Engineer: The starting design is a nanobody against an MmcQ/YjbR family DNA-binding protein from Chloroflexota, with each chain numbered sequentially.

Target: MARATSKQAEQRRARLVTICEALPEVDTTGSQHLNFRVRGKVIAYYLDDHHCDGMIVVSVKTTPALQAMLVEDDPACFSLTPYMAHRGWVSVRIDGRSVDWDKVAALVRASYRLVAPKRLATQLPEA

Starting nanobody: DVQLQASGGGSVQAGGSLRLSCVASQNIFIMFLLGWYRQVPGSQRERVALILVGKISYAGSVEGRFTISRDNAKNSIYLQMNNLKPEDSAVYYCRAIDYRDYWGQGTQVTVSS

Modelled complex:
Amino acid sequence: MARATSKQAEQRRARLVTICEALPEVDTTGSQHLNFRVRGKVIAYYLDDHHCDGMIVVSVKTTPALQAMLVEDDPACFSLTPYMAHRGWVSVRIDGRSVDWDKVAALVRASYRLVAPKRLATQLPEA
Amino acid sequence: DVQLQASGGGSVQAGGSLRLSCVASQNIFIMFLLGWYRQVPGSQRERVALILVGKISYAGSVEGRFTISRDNAKNSIYLQMNNLKPEDSAVYYCRAIDYRDYWGQGTQVTVSS
């Protein structure tokens, strides 16, 4: 049985898809939960109430130092991704009153640079 | 290890300008975060300006007056500070993050009324 998704959550989900698919060779699979991949490797997850936690998050790969900085700087928005934190993954809340989409896009781009083949990663424009 | 050397501080009258520089010992183009922070004695270090994988953000108190930039060829990041106010007086630190968190030694900015 599918639970009805709120209109705001649907719009945020679609915006995340747009952000991720703007990156070279990124594809999207899934339904309630989404996986964004480059060459078969995940750069981001969209997790809607995953593990029955009541949260909607975007999980991305970072480095241990960047992960630590993000969680320390804004623990209401950032948390360690369950079971994947030791690999530098961080979860970003996107179910709050507002979402800093520029920050989300930057973090997706950082994950892409860590995961994608170097040739593809160097195609990203500096900004 | 990456070493960061900050410079460009000094004394200036309110309304004046300064440009801070931070030179890295290794390539900054691989960094996920480059930034400037500042600290007044007795306070915590506060964010001034960041470049997070190309996305620039500013503290509200400096937006419109300060501009962060970088020059990958010179392994340098900059902070152009215009229309300076006495409350901008602080030690300014540059920061870079890749797999580790690197801080510069700081440069003093003093703005007189």

How does it sit?

Analyst: Every structure and outcome here is a model's prediction, not a measurement. The binder meets a mostly helical surface. In CDR1, Phe32 lies against target Thr63, Leu66, Ala110, Arg113 and Leu114, while Leu33 touches Leu66 and Met69. CDR2's Val53 rests on Ala110. In CDR3, Ile97 covers Ala65, Leu66 and Met69, and Asp98 and Tyr99 meet Thr63. Framework Asn72 hydrogen-bonds to target Glu126.

Engineer: How does mutating binder phenylalanine 32 to glycine and tyrosine 99 to valine alter the interaction?

Analyst: The predicted interaction is greatly diminished. Glycine removes a ring with five target neighbours, and valine shortens the side chain on Thr63. No reliable pose emerges, and the two effects can't be separated.

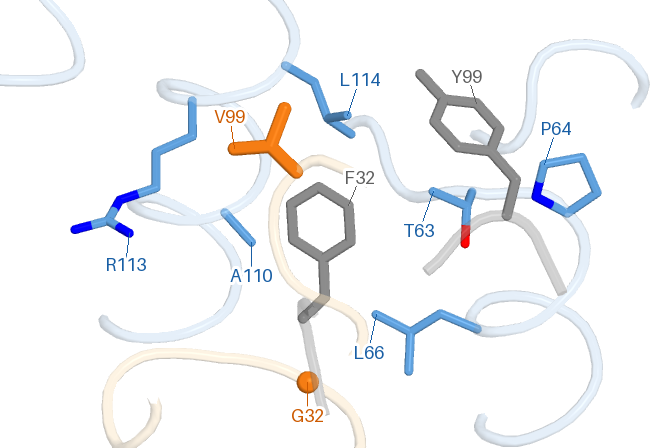
Phenylalanine 32 to glycine and tyrosine 99 to valine near target Thr63, Leu66 and Leu114, with old side chains gray, new ones orange and target residues blue. Each close-up shows one of several predicted models, with close polar atoms joined by dashes; the text counts only contacts that most of the models share.

Engineer: Suppose someone swaps phenylalanine 32 to valine and CDR3's arginine 100 to tyrosine. Is that an upgrade?

Analyst: No, a large predicted downgrade. Val32 retains only target Leu66 and Leu114, and binder Ile97 loses Met69. Either residue at binder position 100 just grazes Ala65, so lost packing is the likelier cause.

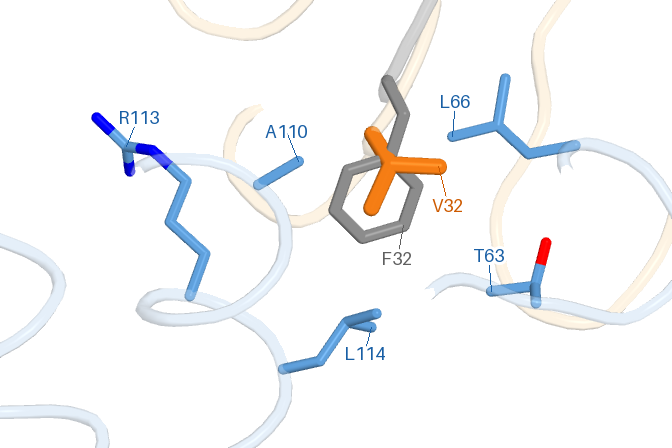
Phenylalanine 32 to valine beside target Leu66, Ala110 and Leu114.

Engineer: Would a variant with CDR3's arginine 95 to lysine lose grip?

Analyst: Yes, its predicted grip loosens sharply, and its placement becomes uncertain. Arg95 only brushes target Met69, which hardly explains this. Lysine keeps the charge, so arginine's shape or hydrogen bonding may matter.

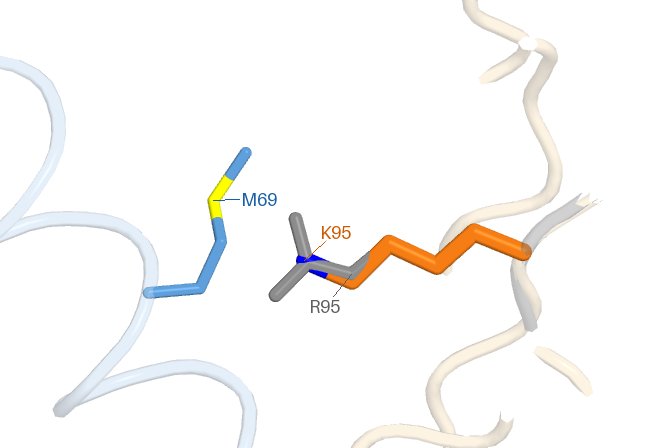
Arginine 95 to lysine near target Met69, overlaid on the earlier pose.

Engineer: Describe the affinity change from arginine 95 to glycine with aspartate 98 to asparagine.

Analyst: Predicted affinity falls steeply, with no dependable pose. Asp98 hydrogen-bonds to target Thr63 through backbone, which asparagine could in principle preserve. That makes losing Arg95 the stronger suspect.

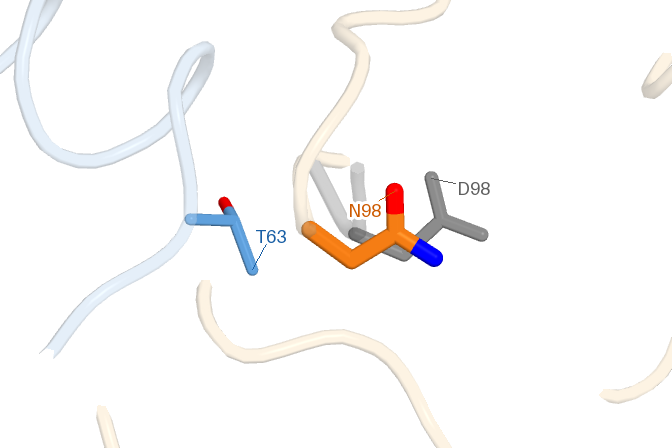
Aspartate 98 to asparagine near target Thr63, overlaid on the earlier pose.

Engineer: Your verdict on phenylalanine 32 to aspartate: help, hindrance or neither?

Analyst: A major hindrance, as modelled, leaving the pose unresolved. The ring sits among target Leu66, Ala110 and Leu114, where a carboxylate would probably shed water with little in return.

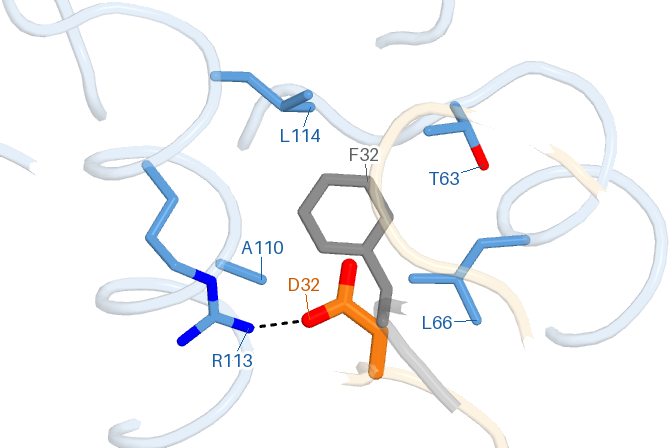
Phenylalanine 32 to aspartate among target Leu66, Ala110 and Leu114.

Engineer: What does phenylalanine 32 to histidine do to the interaction?

Analyst: It diminishes the computed interaction. His32 keeps target Leu66 and Ala110 but drops Thr63, Arg113 and Leu114. Binder Leu52 gains Leu70 and Val53 gains Leu107, yet the smaller, more polar ring seems a poorer match.

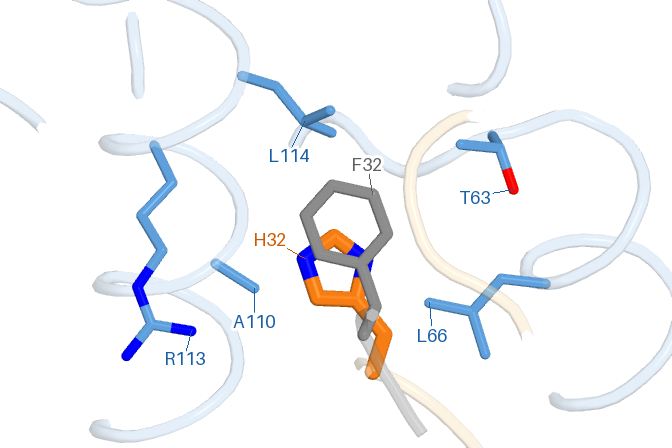
Histidine replacing phenylalanine 32 near target Leu66 and Ala110.

Engineer: Would serine 57 to glutamate, in CDR2, be an upgrade?

Analyst: Yes, a predicted upgrade. Serine has no lasting contact, whereas glutamate reaches target Lys103 for a salt bridge, and binder Leu52 and Lys55 also pack against that lysine. This apparently outweighs the like charge of nearby target Asp100. The variant becomes the working design.

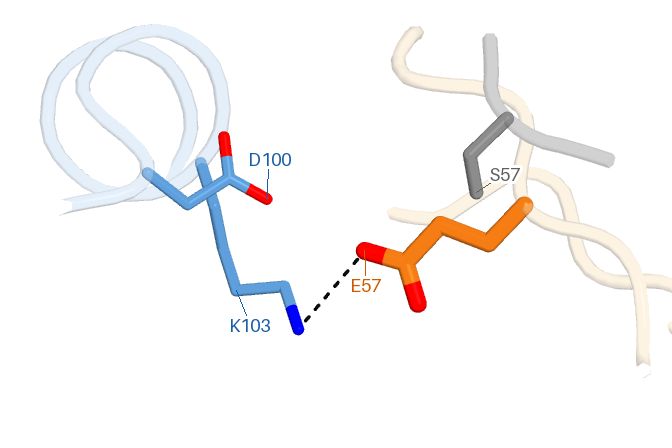
Serine 57 to glutamate beside target Asp100 and Lys103.

Engineer: With glycine 54 to aspartate and lysine 55 to phenylalanine in the same loop, does it lose grip?

Analyst: No, its modelled grip tightens. Gly54 only skims target Ala127, while Asp54 packs there and forms a salt bridge with Arg109. Phe55 gives up lysine's bridge to target Asp100 but lies against Asp100, Asp102 and Lys103. Binder Leu52 gains Leu66 and Leu107, although Glu57 nears negatively charged Asp73. The pair shares the credit, and both join the working design.

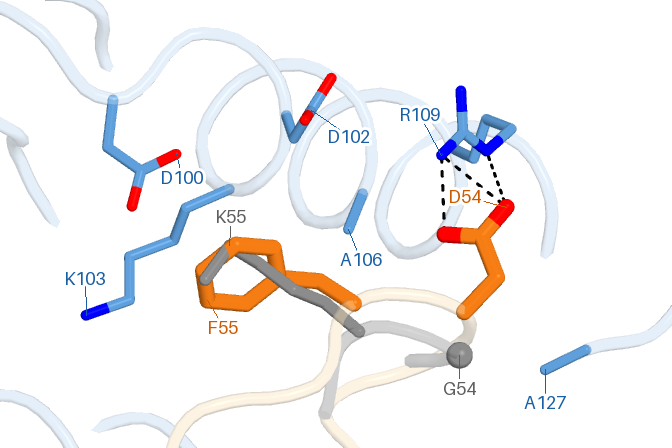
Lysine 55 to phenylalanine and glycine 54 to aspartate near target Asp100, Lys103 and Arg109.

Engineer: How does affinity respond to isoleucine 97 to alanine?

Analyst: Predicted affinity drops a long way. Isoleucine spans target Ala65, Leu66 and Met69, but alanine scarcely reaches Ala65. Binder Phe32 also loses Leu66, suggesting that Ile97 supports neighbouring hydrophobic packing.

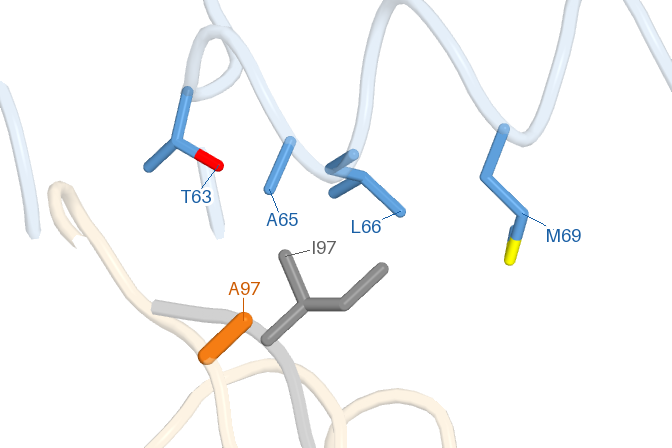
Isoleucine 97 to alanine facing target Ala65, Leu66 and Met69.

Engineer: Do leucine 52 to tryptophan and isoleucine 97 to valine help or hinder?

Analyst: They hinder badly in the prediction, and the pose shifts. Leu52 touches target Leu66 and Leu107, whereas Trp52 meets Thr62, Thr63, Leu66, Ala110 and Leu114, largely Phe32's territory. Binder Phe32 loses Thr63 and Leu66, Ile30 loses its backbone hydrogen bond to Arg113, and Val97 only grazes Ala65. New contacts elsewhere don't compensate. Crowding and the shorter valine could both contribute.

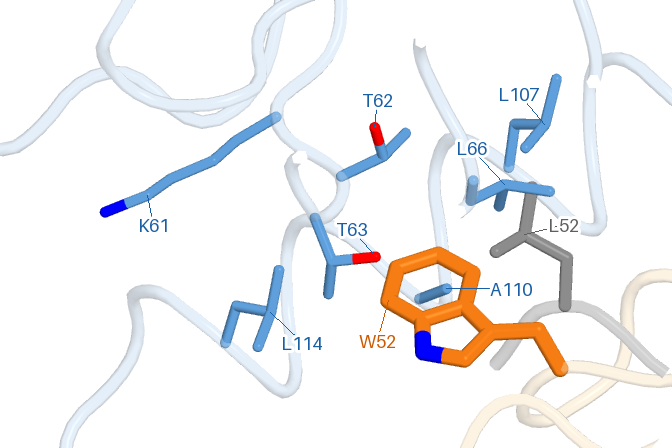
Leucine 52 to tryptophan near target Thr63, Leu66 and Leu114, with the old binder overlaid on the new pose.

Engineer: State how valine 53 to leucine with arginine 95 to glycine alters the interaction.

Analyst: The modelled interaction is much diminished, with no trustworthy pose. In the working design, Val53 rests on target Ala106 and Ala110, and Arg95 on Met69. Replacing Arg95 could account for this alone, so we learn little about leucine.

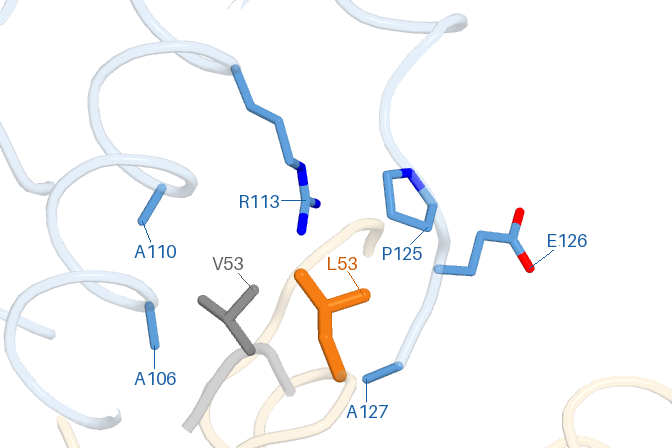
Valine 53 to leucine near target Ala106 and Ala110, overlaid on the earlier pose.

Engineer: Suppose we swap phenylalanine 32 to tryptophan. An upgrade?

Analyst: No, a predicted downgrade. Trp32 keeps most of the packing and hydrogen-bonds to target Ala110's backbone, but loses Arg113. The larger ring may fit less comfortably despite the added bond.

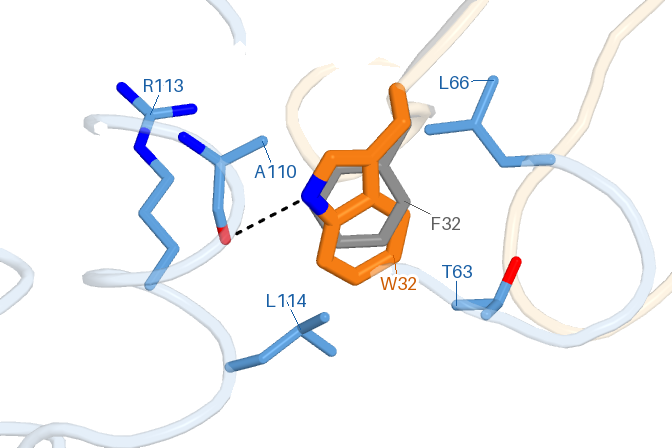
Phenylalanine 32 to tryptophan beside target Ala110, Arg113 and Leu114.

Engineer: Would isoleucine 97 to valine plus aspartate 98 to valine loosen its grip?

Analyst: Yes, the computed grip loosens greatly. Val97 keeps target Ala65 and Leu66 but misses Met69, while Val98 preserves the backbone bond to Thr63. Binder Ile30 and Phe32 both lose Arg113. Shorter reach at 97 is a plausible cause, though losing aspartate may matter too.

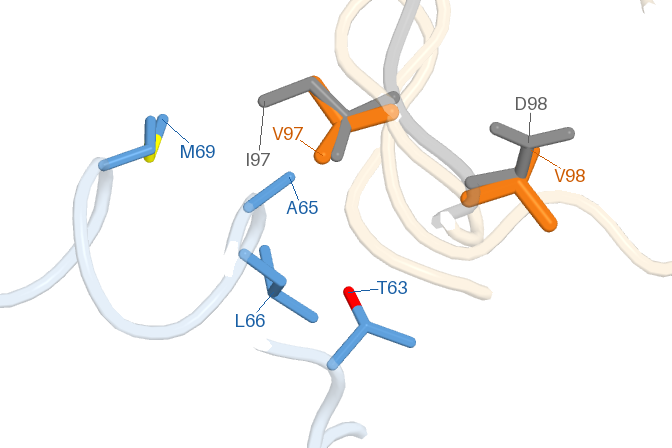
Isoleucine 97 and aspartate 98, each to valine, near target Thr63, Leu66 and Met69.

Engineer: Describe the affinity change from phenylalanine 32 to leucine with valine 53 to tyrosine.

Analyst: Predicted affinity rises. Leu32 keeps only target Thr63 and Leu66, but Tyr53 extends beyond valine's small footprint to cover Arg109, Ala110, Arg113 and Ala127. Aromatic rings pack well along arginine side chains, and tyrosine takes up Ala110 and Arg113 as position 32 releases them, so the mutations may be complementary. Binder Phe29 also gains a backbone hydrogen bond to Arg113. Both mutations enter the working design.

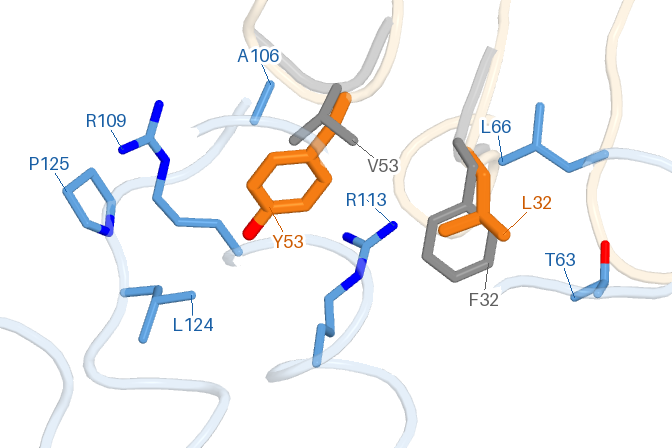
Phenylalanine 32 to leucine and valine 53 to tyrosine near target Leu66, Arg109 and Arg113.

Engineer: What's your verdict on arginine 95 to isoleucine?

Analyst: A predicted hindrance. Arginine packs against target Met69, while isoleucine makes no persistent contact, perhaps for lack of reach. A new hydrogen bond from binder Tyr37 to target Asp73 doesn't make up for it.

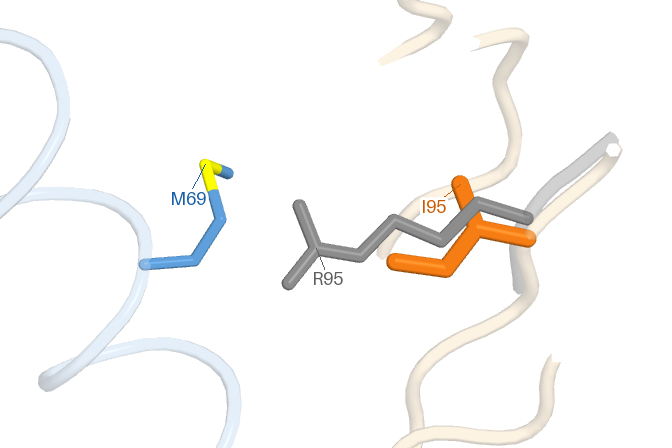
Arginine 95 to isoleucine near target Met69.

Engineer: How does CDR3's aspartate 101 to leucine alter the interaction?

Analyst: The predicted interaction is diminished. Both side chains merely brush target Ala65, so the contacts don't explain why.

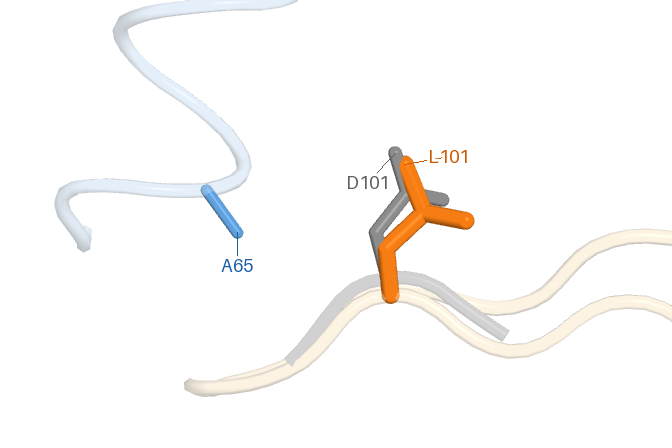
Binder aspartate 101 to leucine near target Ala65.

Engineer: Is CDR1's methionine 31 to isoleucine, with phenylalanine 55 to lysine, an upgrade?

Analyst: No, a modelled downgrade. Ile31 loses methionine's faint touch on target Arg113. Lys55 restores the salt bridge to Asp100 and still packs against Asp102 and Lys103. The ring's broader surface may be worth more than an exposed charge pair, but this variant doesn't isolate it.

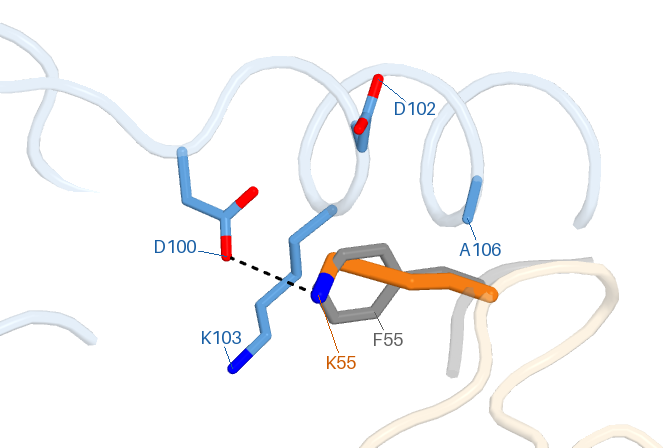
Phenylalanine 55 to lysine beside target Asp100, Asp102 and Lys103.

Engineer: Does tyrosine 53 to alanine cost it grip?

Analyst: Yes, its predicted grip loosens. Alanine touches only target Ala106, abandoning Arg109, Ala110, Arg113 and Ala127, and binder Phe29 loses its bond to Arg113. This single mutation supports a real role for Tyr53 in the modelled interface.

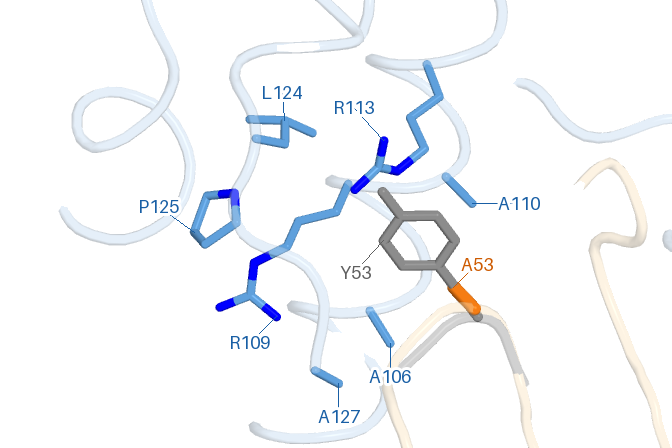
Tyrosine 53 to alanine near target Ala106, Arg109 and Arg113.

Engineer: What happens to affinity with tyrosine 53 to asparagine and arginine 100 to tyrosine?

Analyst: Predicted affinity falls. Asn53 trades the ring's packing for a hydrogen bond to target Arg113, binder Phe55 gains Ala106, and Tyr100, like arginine, hardly meets Ala65. Losing the ring at 53 probably matters, though the second mutation may contribute.

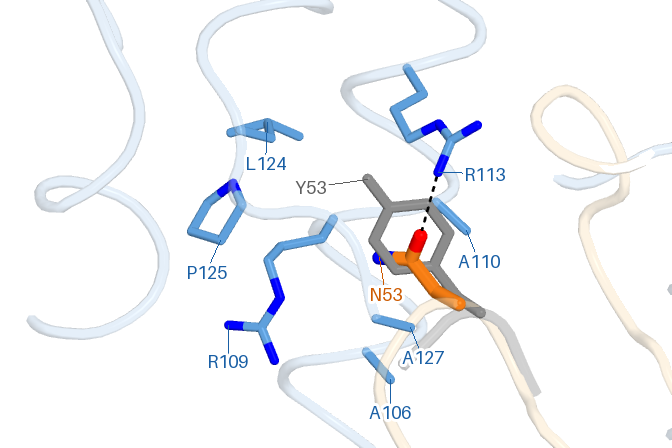
Tyrosine 53 to asparagine near target Arg109, Ala110 and Arg113.

Engineer: Which design is best overall?

Analyst: The working design carrying Leu32, Tyr53, Asp54, Phe55 and Glu57. It is predicted to bind far better than the start, with a confidently modelled interface.

Final nanobody: DVQLQASGGGSVQAGGSLRLSCVASQNIFIMLLLGWYRQVPGSQRERVALILYDFIEYAGSVEGRFTISRDNAKNSIYLQMNNLKPEDSAVYYCRAIDYRDYWGQGTQVTVSS

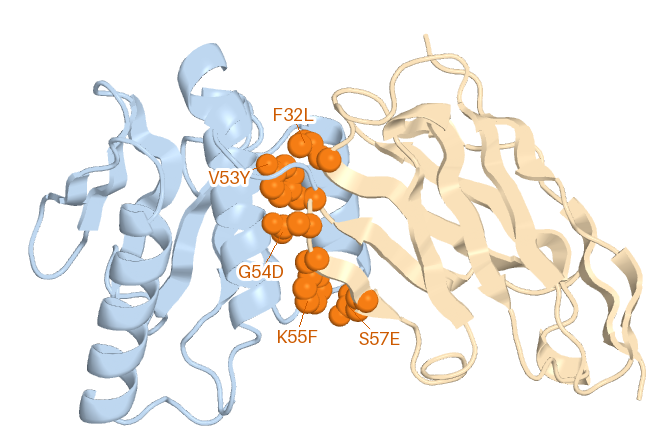
The final complex, with the target pale blue, the binder pale orange and side chains that differ from the start as orange spheres.

Engineer: What does this target want from a binder?

Analyst: The predictions favor hydrophobic cover over target Ala65, Leu66, Met69 and Leu107, supplied by binder Leu33, Leu52, Ile97 and position 32. That position suits phenylalanine, or leucine when paired with Tyr53. CDR3 does best keeping Arg95 against Met69, and Asp98 and Tyr99 at Thr63.

Around that core, they favor an aromatic ring at binder 53 along target Arg109 and Arg113, with the backbone of binder Phe29 and Ile30 bonding to Arg113. Phe55 lies over target Asp100, Asp102 and Lys103. Complementary charges line the edge: binder Asp54 with Arg109, Glu57 with Lys103, and framework Arg47 with Asp73.

They disfavor small, polar or oversized residues at binder 32, shortening 53 or 97, and possibly extra bulk at 52. They also caution against casually replacing Arg95 or Asp101, whose modest contacts understate their predicted importance.